User: What chemical problem does this site on the Desulfobacter TusE/DsrC/DsvC family sulfur relay protein pose?

Model: Its largely helical surface mixes acidic side chains and lysines with aromatic and aliphatic patches. An antibody must cover the greasy parts without burying charges unpaired. The structures and outcomes here all come from computation, not measurement.

User: These are the sequences, numbered sequentially along each chain.

Target: MATLEFNGKTFEIDEDGFLLDYNMYNEEWVKYVQTQEGIDEMTDEHWKLVEVLQDYYEKNGIAPMVRVLSKLTKFKLKHIYELFPSGPGKGACKMAGLPKPTGCV

Starting antibody Fv: VH: QVQLVESGPALVKPTQTLTLTCSFSGFSLSRYGIVISWIRQPPGKALEWLALIQSDDSKSYSSSLKTRLTISKDTSKSQVVLTMTNMDPVDTATYYCARSRSFTESTKPTFSLWGRGTLVTVSS VL: QPVLTQPPSASGTPGQRVTISCSGSSSNIGKNDVSWYQQVPGTAPKLLIYGDYILQSGVPDRFSGSKSATSASLAISGLQSEDEADYYCAALDISLGGSLVFGGGTKLTVL

Each mutant is compared with the reference, the best design so far. What does heavy-chain Y32F/Q54Y do?

Model: Heavy-chain Y32 rests against target Y25, N26 and E27, while heavy-chain Q54 has no stable contact. Predicted binding is greatly reduced. No reliable pose emerges, so either the missing hydroxyl or the added bulk could be responsible.

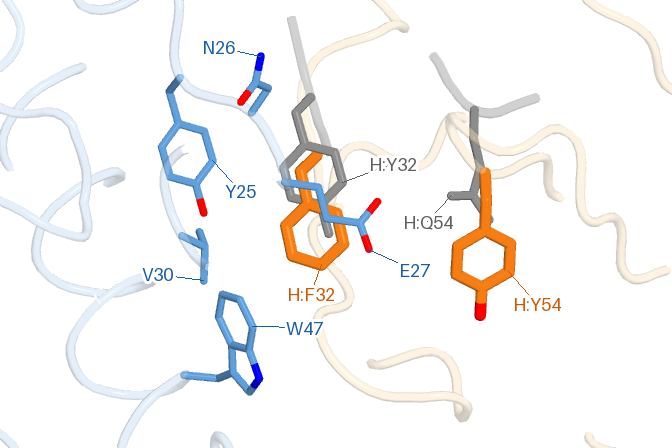
Heavy-chain Y32F/Q54Y is shown near target Y25, N26, E27, V30 and W47, with old side chains gray, new ones orange and target residues blue. Each close-up shows one of several predicted models, with close polar atoms joined by dashes; the description keeps to bonds found in a majority of the models.

User: And heavy-chain Y32R with light-chain I54Y?

Model: Besides that same tyrosine, this replaces an isoleucine touching target K48, V52 and L72. The mutant ranks far lower and has no dependable pose. Arginine may suit the aromatic patch poorly, or tyrosine may crowd the isoleucine's space.

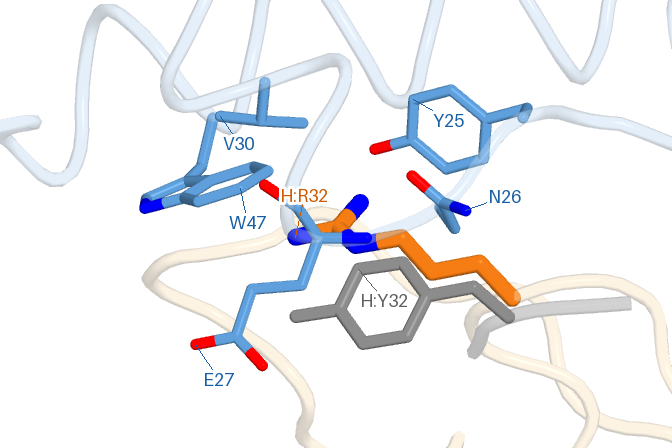
Heavy-chain Y32R is overlaid on the reference pose beside target Y25, N26, E27, V30 and W47.

User: What about heavy-chain R31F with light-chain L55W?

Model: The arginine lies against target Y22 and N23 and pairs with E58, while the leucine only grazes target L72. Predicted binding is improved, making this the reference. Phenylalanine trades the salt bridge for packing across target Y22, N23, Y25 and Q54, and tryptophan reaches target K71, L72 and K74. Broader coverage probably helps, though the credit cannot be divided.

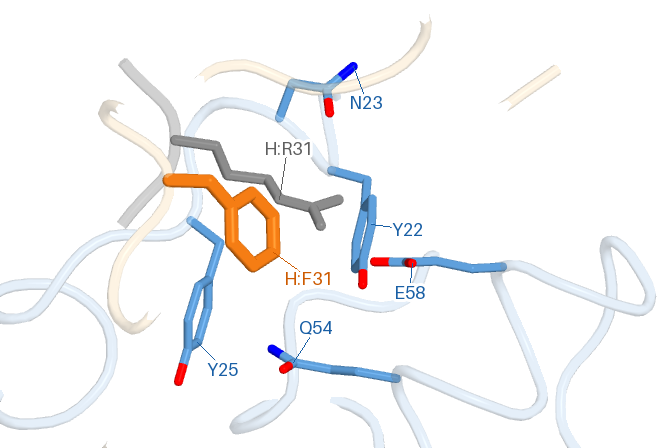
Heavy-chain R31F is shown with target Y22, N23, Y25, Q54 and E58.

User: How does heavy-chain F31M/F103R with light-chain Y50L fare?

Model: Heavy-chain F31 covers the patch just described, heavy-chain F103 touches target W47, and light-chain Y50 meets target E51 and V52. Predicted binding is essentially unchanged, so the reference stays. Methionine keeps most of its patch, arginine retains target W47 and pairs with E51, and leucine loses steady contact. Gains and losses may cancel.

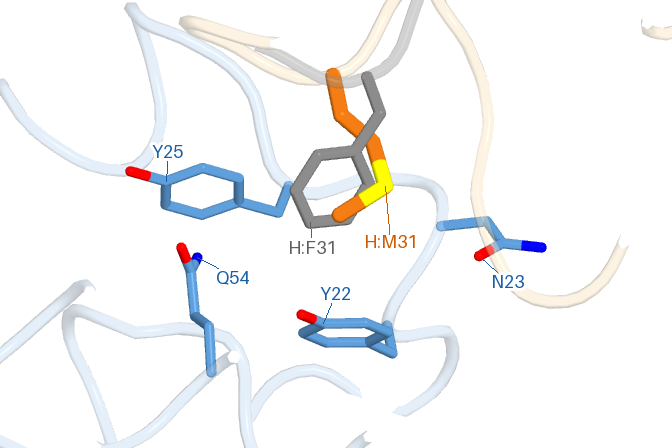
Heavy-chain F31M is shown with target Y22, N23, Y25 and Q54.

User: What happens with heavy-chain Y32F and light-chain I54L?

Model: Here the tyrosine contacts target Y25, N26, E27, V30 and W47, and the isoleucine target K48 and V52. The mutant ranks about level and is not kept. The pose shifts, with phenylalanine retaining target Y25, N26 and E27, and leucine meeting target D44 and K48. The hydroxyl looks dispensable, casting suspicion on heavy-chain Q54Y in the first mutant.

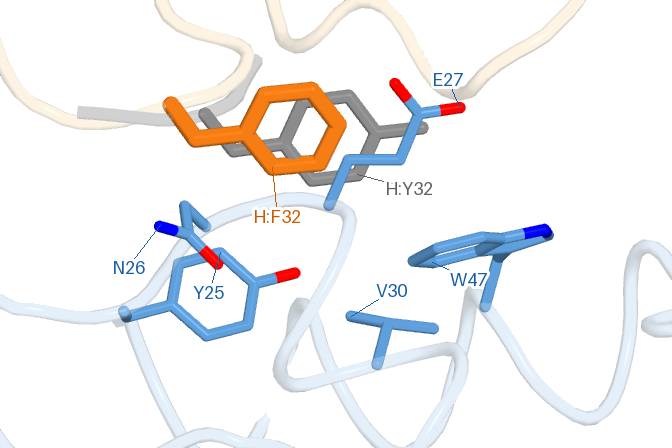
Heavy-chain Y32F is shown with target Y25, N26, E27, V30 and W47.

User: And heavy-chain F27Y with light-chain I54H/S57P?

Model: Heavy-chain F27 brushes target N23. Light-chain I54 sits on target K48 and V52, while light-chain S57 touches target Y56 and hydrogen-bonds through its backbone to K59. The modelled interaction gets weaker. The new tyrosine remains peripheral, histidine bonds to target K48 but leaves V52, and proline moves to target L72. Losing the nonpolar contact or the backbone bond may explain this.

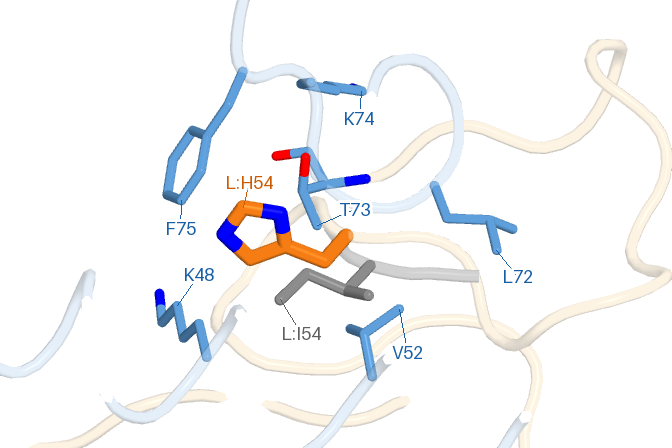
Light-chain I54H is shown with target K48, V52, L72, T73, K74 and F75.

User: What does light-chain G51D/W55Q/S57Q do?

Model: The glycine skims target K48, the tryptophan covers target K71, L72 and K74, and the serine meets target Y56 and K59. This is a much poorer predicted binder. Aspartate gains no real contact, and light-chain Q55 only grazes target L72, although light-chain Q57 adds a hydrogen bond to target N60. Lost tryptophan packing is a plausible cause, as is replacing a flexible glycine.

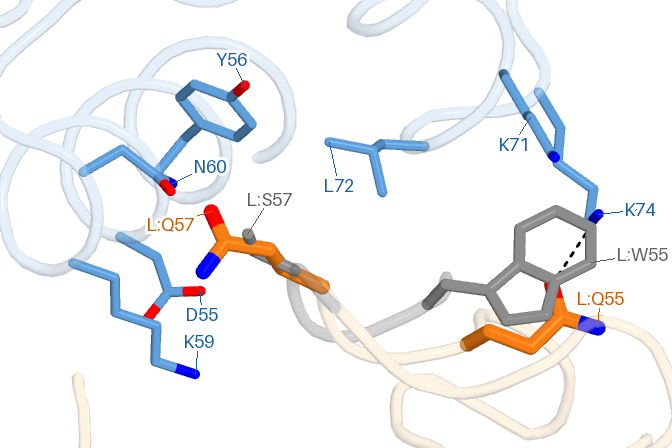
Light-chain W55Q/S57Q is shown with target D55, Y56, K59, N60, K71, L72 and K74.

User: What about heavy-chain S112H alone?

Model: The serine hardly reaches target D55. The mutant ranks higher and becomes the reference. Histidine packs against and hydrogen-bonds to both target E51 and D55. Its longer reach toward these acids apparently outweighs a lost salt bridge between heavy-chain R101 and target D55.

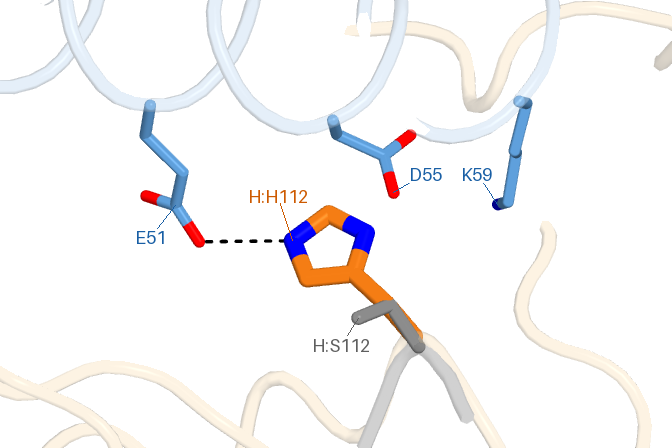
Heavy-chain S112H is shown with target E51, D55 and K59.

User: And heavy-chain R99Y/R101M?

Model: Both arginines form salt bridges with target E58, and heavy-chain R101 also hydrogen-bonds to target Q54. Predicted binding is sharply reduced, with no trustworthy pose. Neutral replacements cannot balance the glutamate's charge, which suggests that at least one arginine is an anchor.

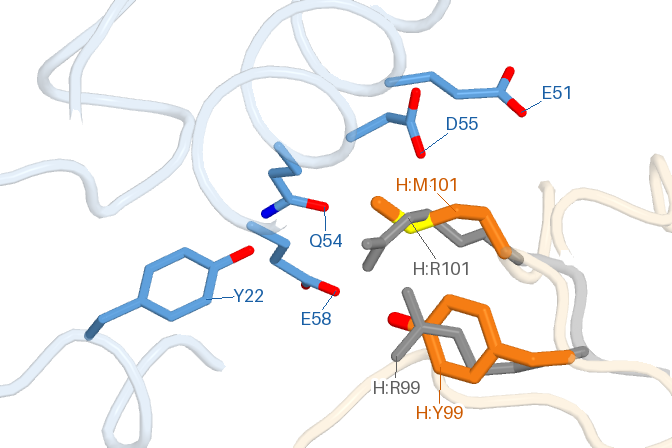
Heavy-chain R99Y/R101M is overlaid on the reference pose beside target Y22, E51, Q54, D55 and E58.

User: How does light-chain Y50F fare?

Model: This framework tyrosine lies against target E51 and V52. The modelled interaction gets weaker. Phenylalanine keeps both contacts, though light-chain I54 loses target V52. The contacts do not clearly explain the drop, particularly as leucine was tolerated here alongside other replacements.

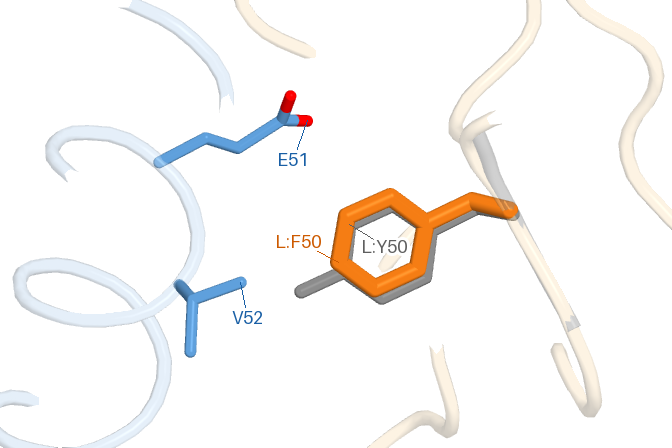
Light-chain Y50F is shown with target E51 and V52.

User: What about heavy-chain R99E with light-chain I54Y/S57A?

Model: The arginine pairs with target E58, the isoleucine touches target K48 and V52, and the serine touches target Y56. The mutant ranks far lower, without a credible pose. Glutamate would likely repel target E58, but light-chain I54Y also appeared in an earlier mutant that lost its pose, so the cause is unresolved.

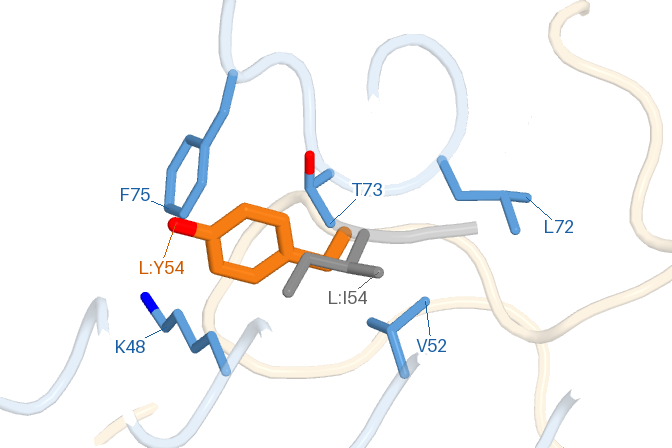
Light-chain I54Y is overlaid on the reference pose beside target K48, V52, L72, T73 and F75.

User: And heavy-chain Y32F/K108F?

Model: The tyrosine contacts target Y25, N26 and E27, while the lysine has no lasting partner. This is a better predicted binder and the new reference. Heavy-chain F32 adds target W47, and heavy-chain F108 stays off the target. Elsewhere, heavy-chain F103 gains target V50, heavy-chain T107 meets target E51, and light-chain D33 pairs with target K48. The lysine replacement may act indirectly through loop shape, but it is never tested alone.

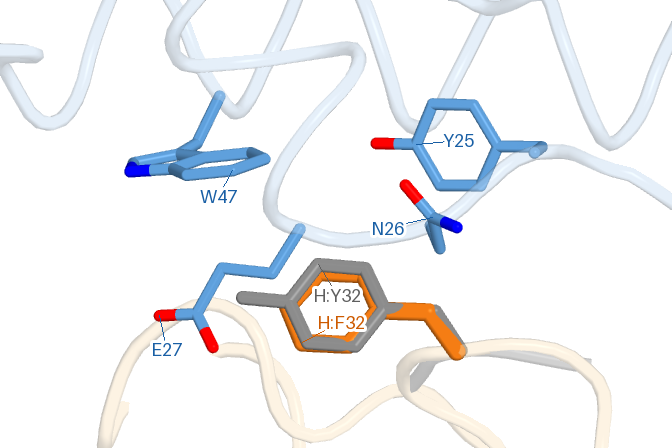
Heavy-chain Y32F is shown with target Y25, N26, E27 and W47.

User: What happens with heavy-chain T104A/T110I?

Model: Heavy-chain T104 rests on target W47, and heavy-chain T110 grazes target E51. The modelled interaction gets much weaker. Alanine leaves target W47 and merely brushes D44, while isoleucine stays marginally near target E51. Lost packing or a greasy group beside an acid may contribute, though these small changes hardly explain so large a drop.

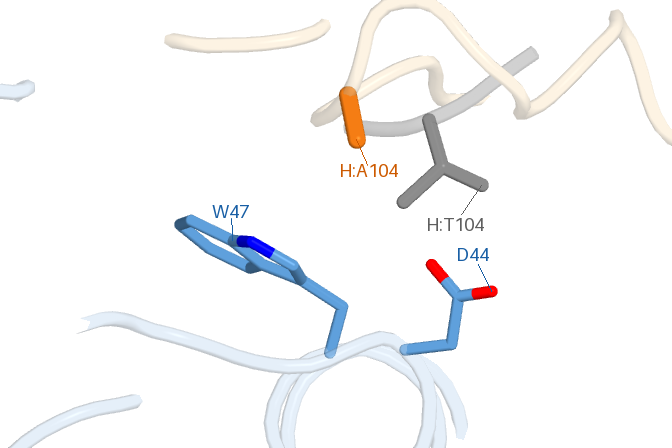
Heavy-chain T104A is shown with target D44 and W47.

User: And heavy-chain F32L/F103Q?

Model: Heavy-chain F32 covers target Y25, N26, E27 and W47, and heavy-chain F103 covers target W47, V50 and E51. Predicted binding is greatly reduced. Leucine keeps the same neighbors, while glutamine hydrogen-bonds to target Y25, Q54 and E51 but loses V50. Heavy-chain H112 also leaves target E51. The new bonds apparently cannot compensate for removing two aromatic rings.

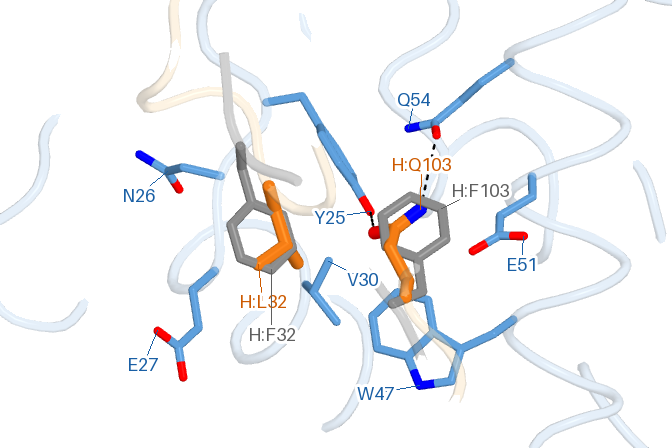
Heavy-chain F32L/F103Q is shown with target Y25, N26, E27, V30, W47, E51 and Q54.

User: What about heavy-chain F103Y/T110N with light-chain D52N?

Model: The phenylalanine sits on target W47, V50 and E51, the threonine barely reaches target E51, and the aspartate has no steady contact. The mutant ranks higher and becomes the reference. Tyrosine keeps that packing and adds hydrogen bonds to target Y25 and Q54. Heavy-chain N110 bonds to target E51 as heavy-chain H112 releases it, while light-chain N52 remains unengaged. Combining a ring with polar bonds probably helps, though no replacement is isolated.

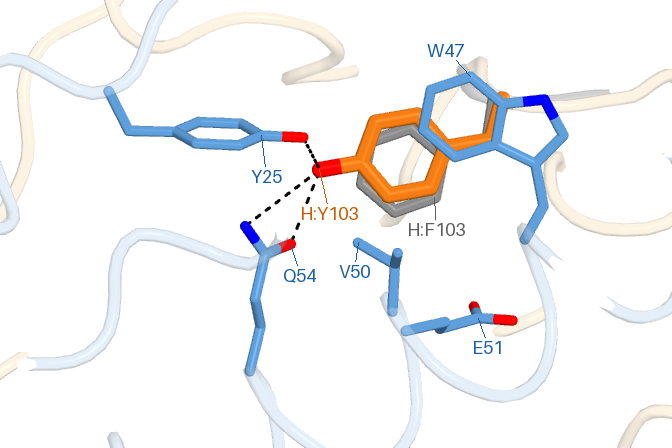
Heavy-chain F103Y is shown with target Y25, W47, V50, E51 and Q54.

User: Which design is best overall?

Model: That last mutant, a far better predicted binder than the start, with a confidently modelled interface. It carries heavy-chain R31F/Y32F/F103Y/K108F/T110N/S112H and light-chain D52N/L55W.

Final sequence: VH: QVQLVESGPALVKPTQTLTLTCSFSGFSLSFFGIVISWIRQPPGKALEWLALIQSDDSKSYSSSLKTRLTISKDTSKSQVVLTMTNMDPVDTATYYCARSRSYTESTFPNFHLWGRGTLVTVSS VL: QPVLTQPPSASGTPGQRVTISCSGSSSNIGKNDVSWYQQVPGTAPKLLIYGNYIWQSGVPDRFSGSKSATSASLAISGLQSEDEADYYCAALDISLGGSLVFGGGTKLTVL

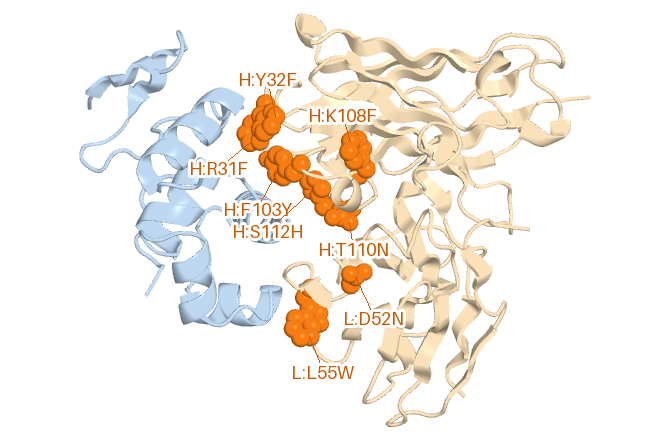
The final complex shows the target in pale blue, the binder in pale orange and side chains that differ from the start as orange spheres.

User: So what does this target want from a binder?

Model: The predictions favor aromatic rings at heavy-chain 31, 32 and 103 over target Y22, Y25 and W47, with tyrosine at 103 also supplying hydrogen bonds. For the acidic stretch of target E51, D55 and E58, they favor heavy-chain R99 and R101 with polar partners at heavy-chain 110 and 112. Heavy-chain T104 completes the packing on target W47. Light-chain Y50, I54 and W55 cover the patch around target V52 and L72, while light-chain D33 and D61 pair with target K48 and K71.

They disfavor removing light-chain Y50's hydroxyl. With less certainty, because the replacements came in groups, they also disfavor neutralizing or reversing the arginine pair, putting tyrosine at position 54 of either chain, and trading broad aromatic packing for glutamine.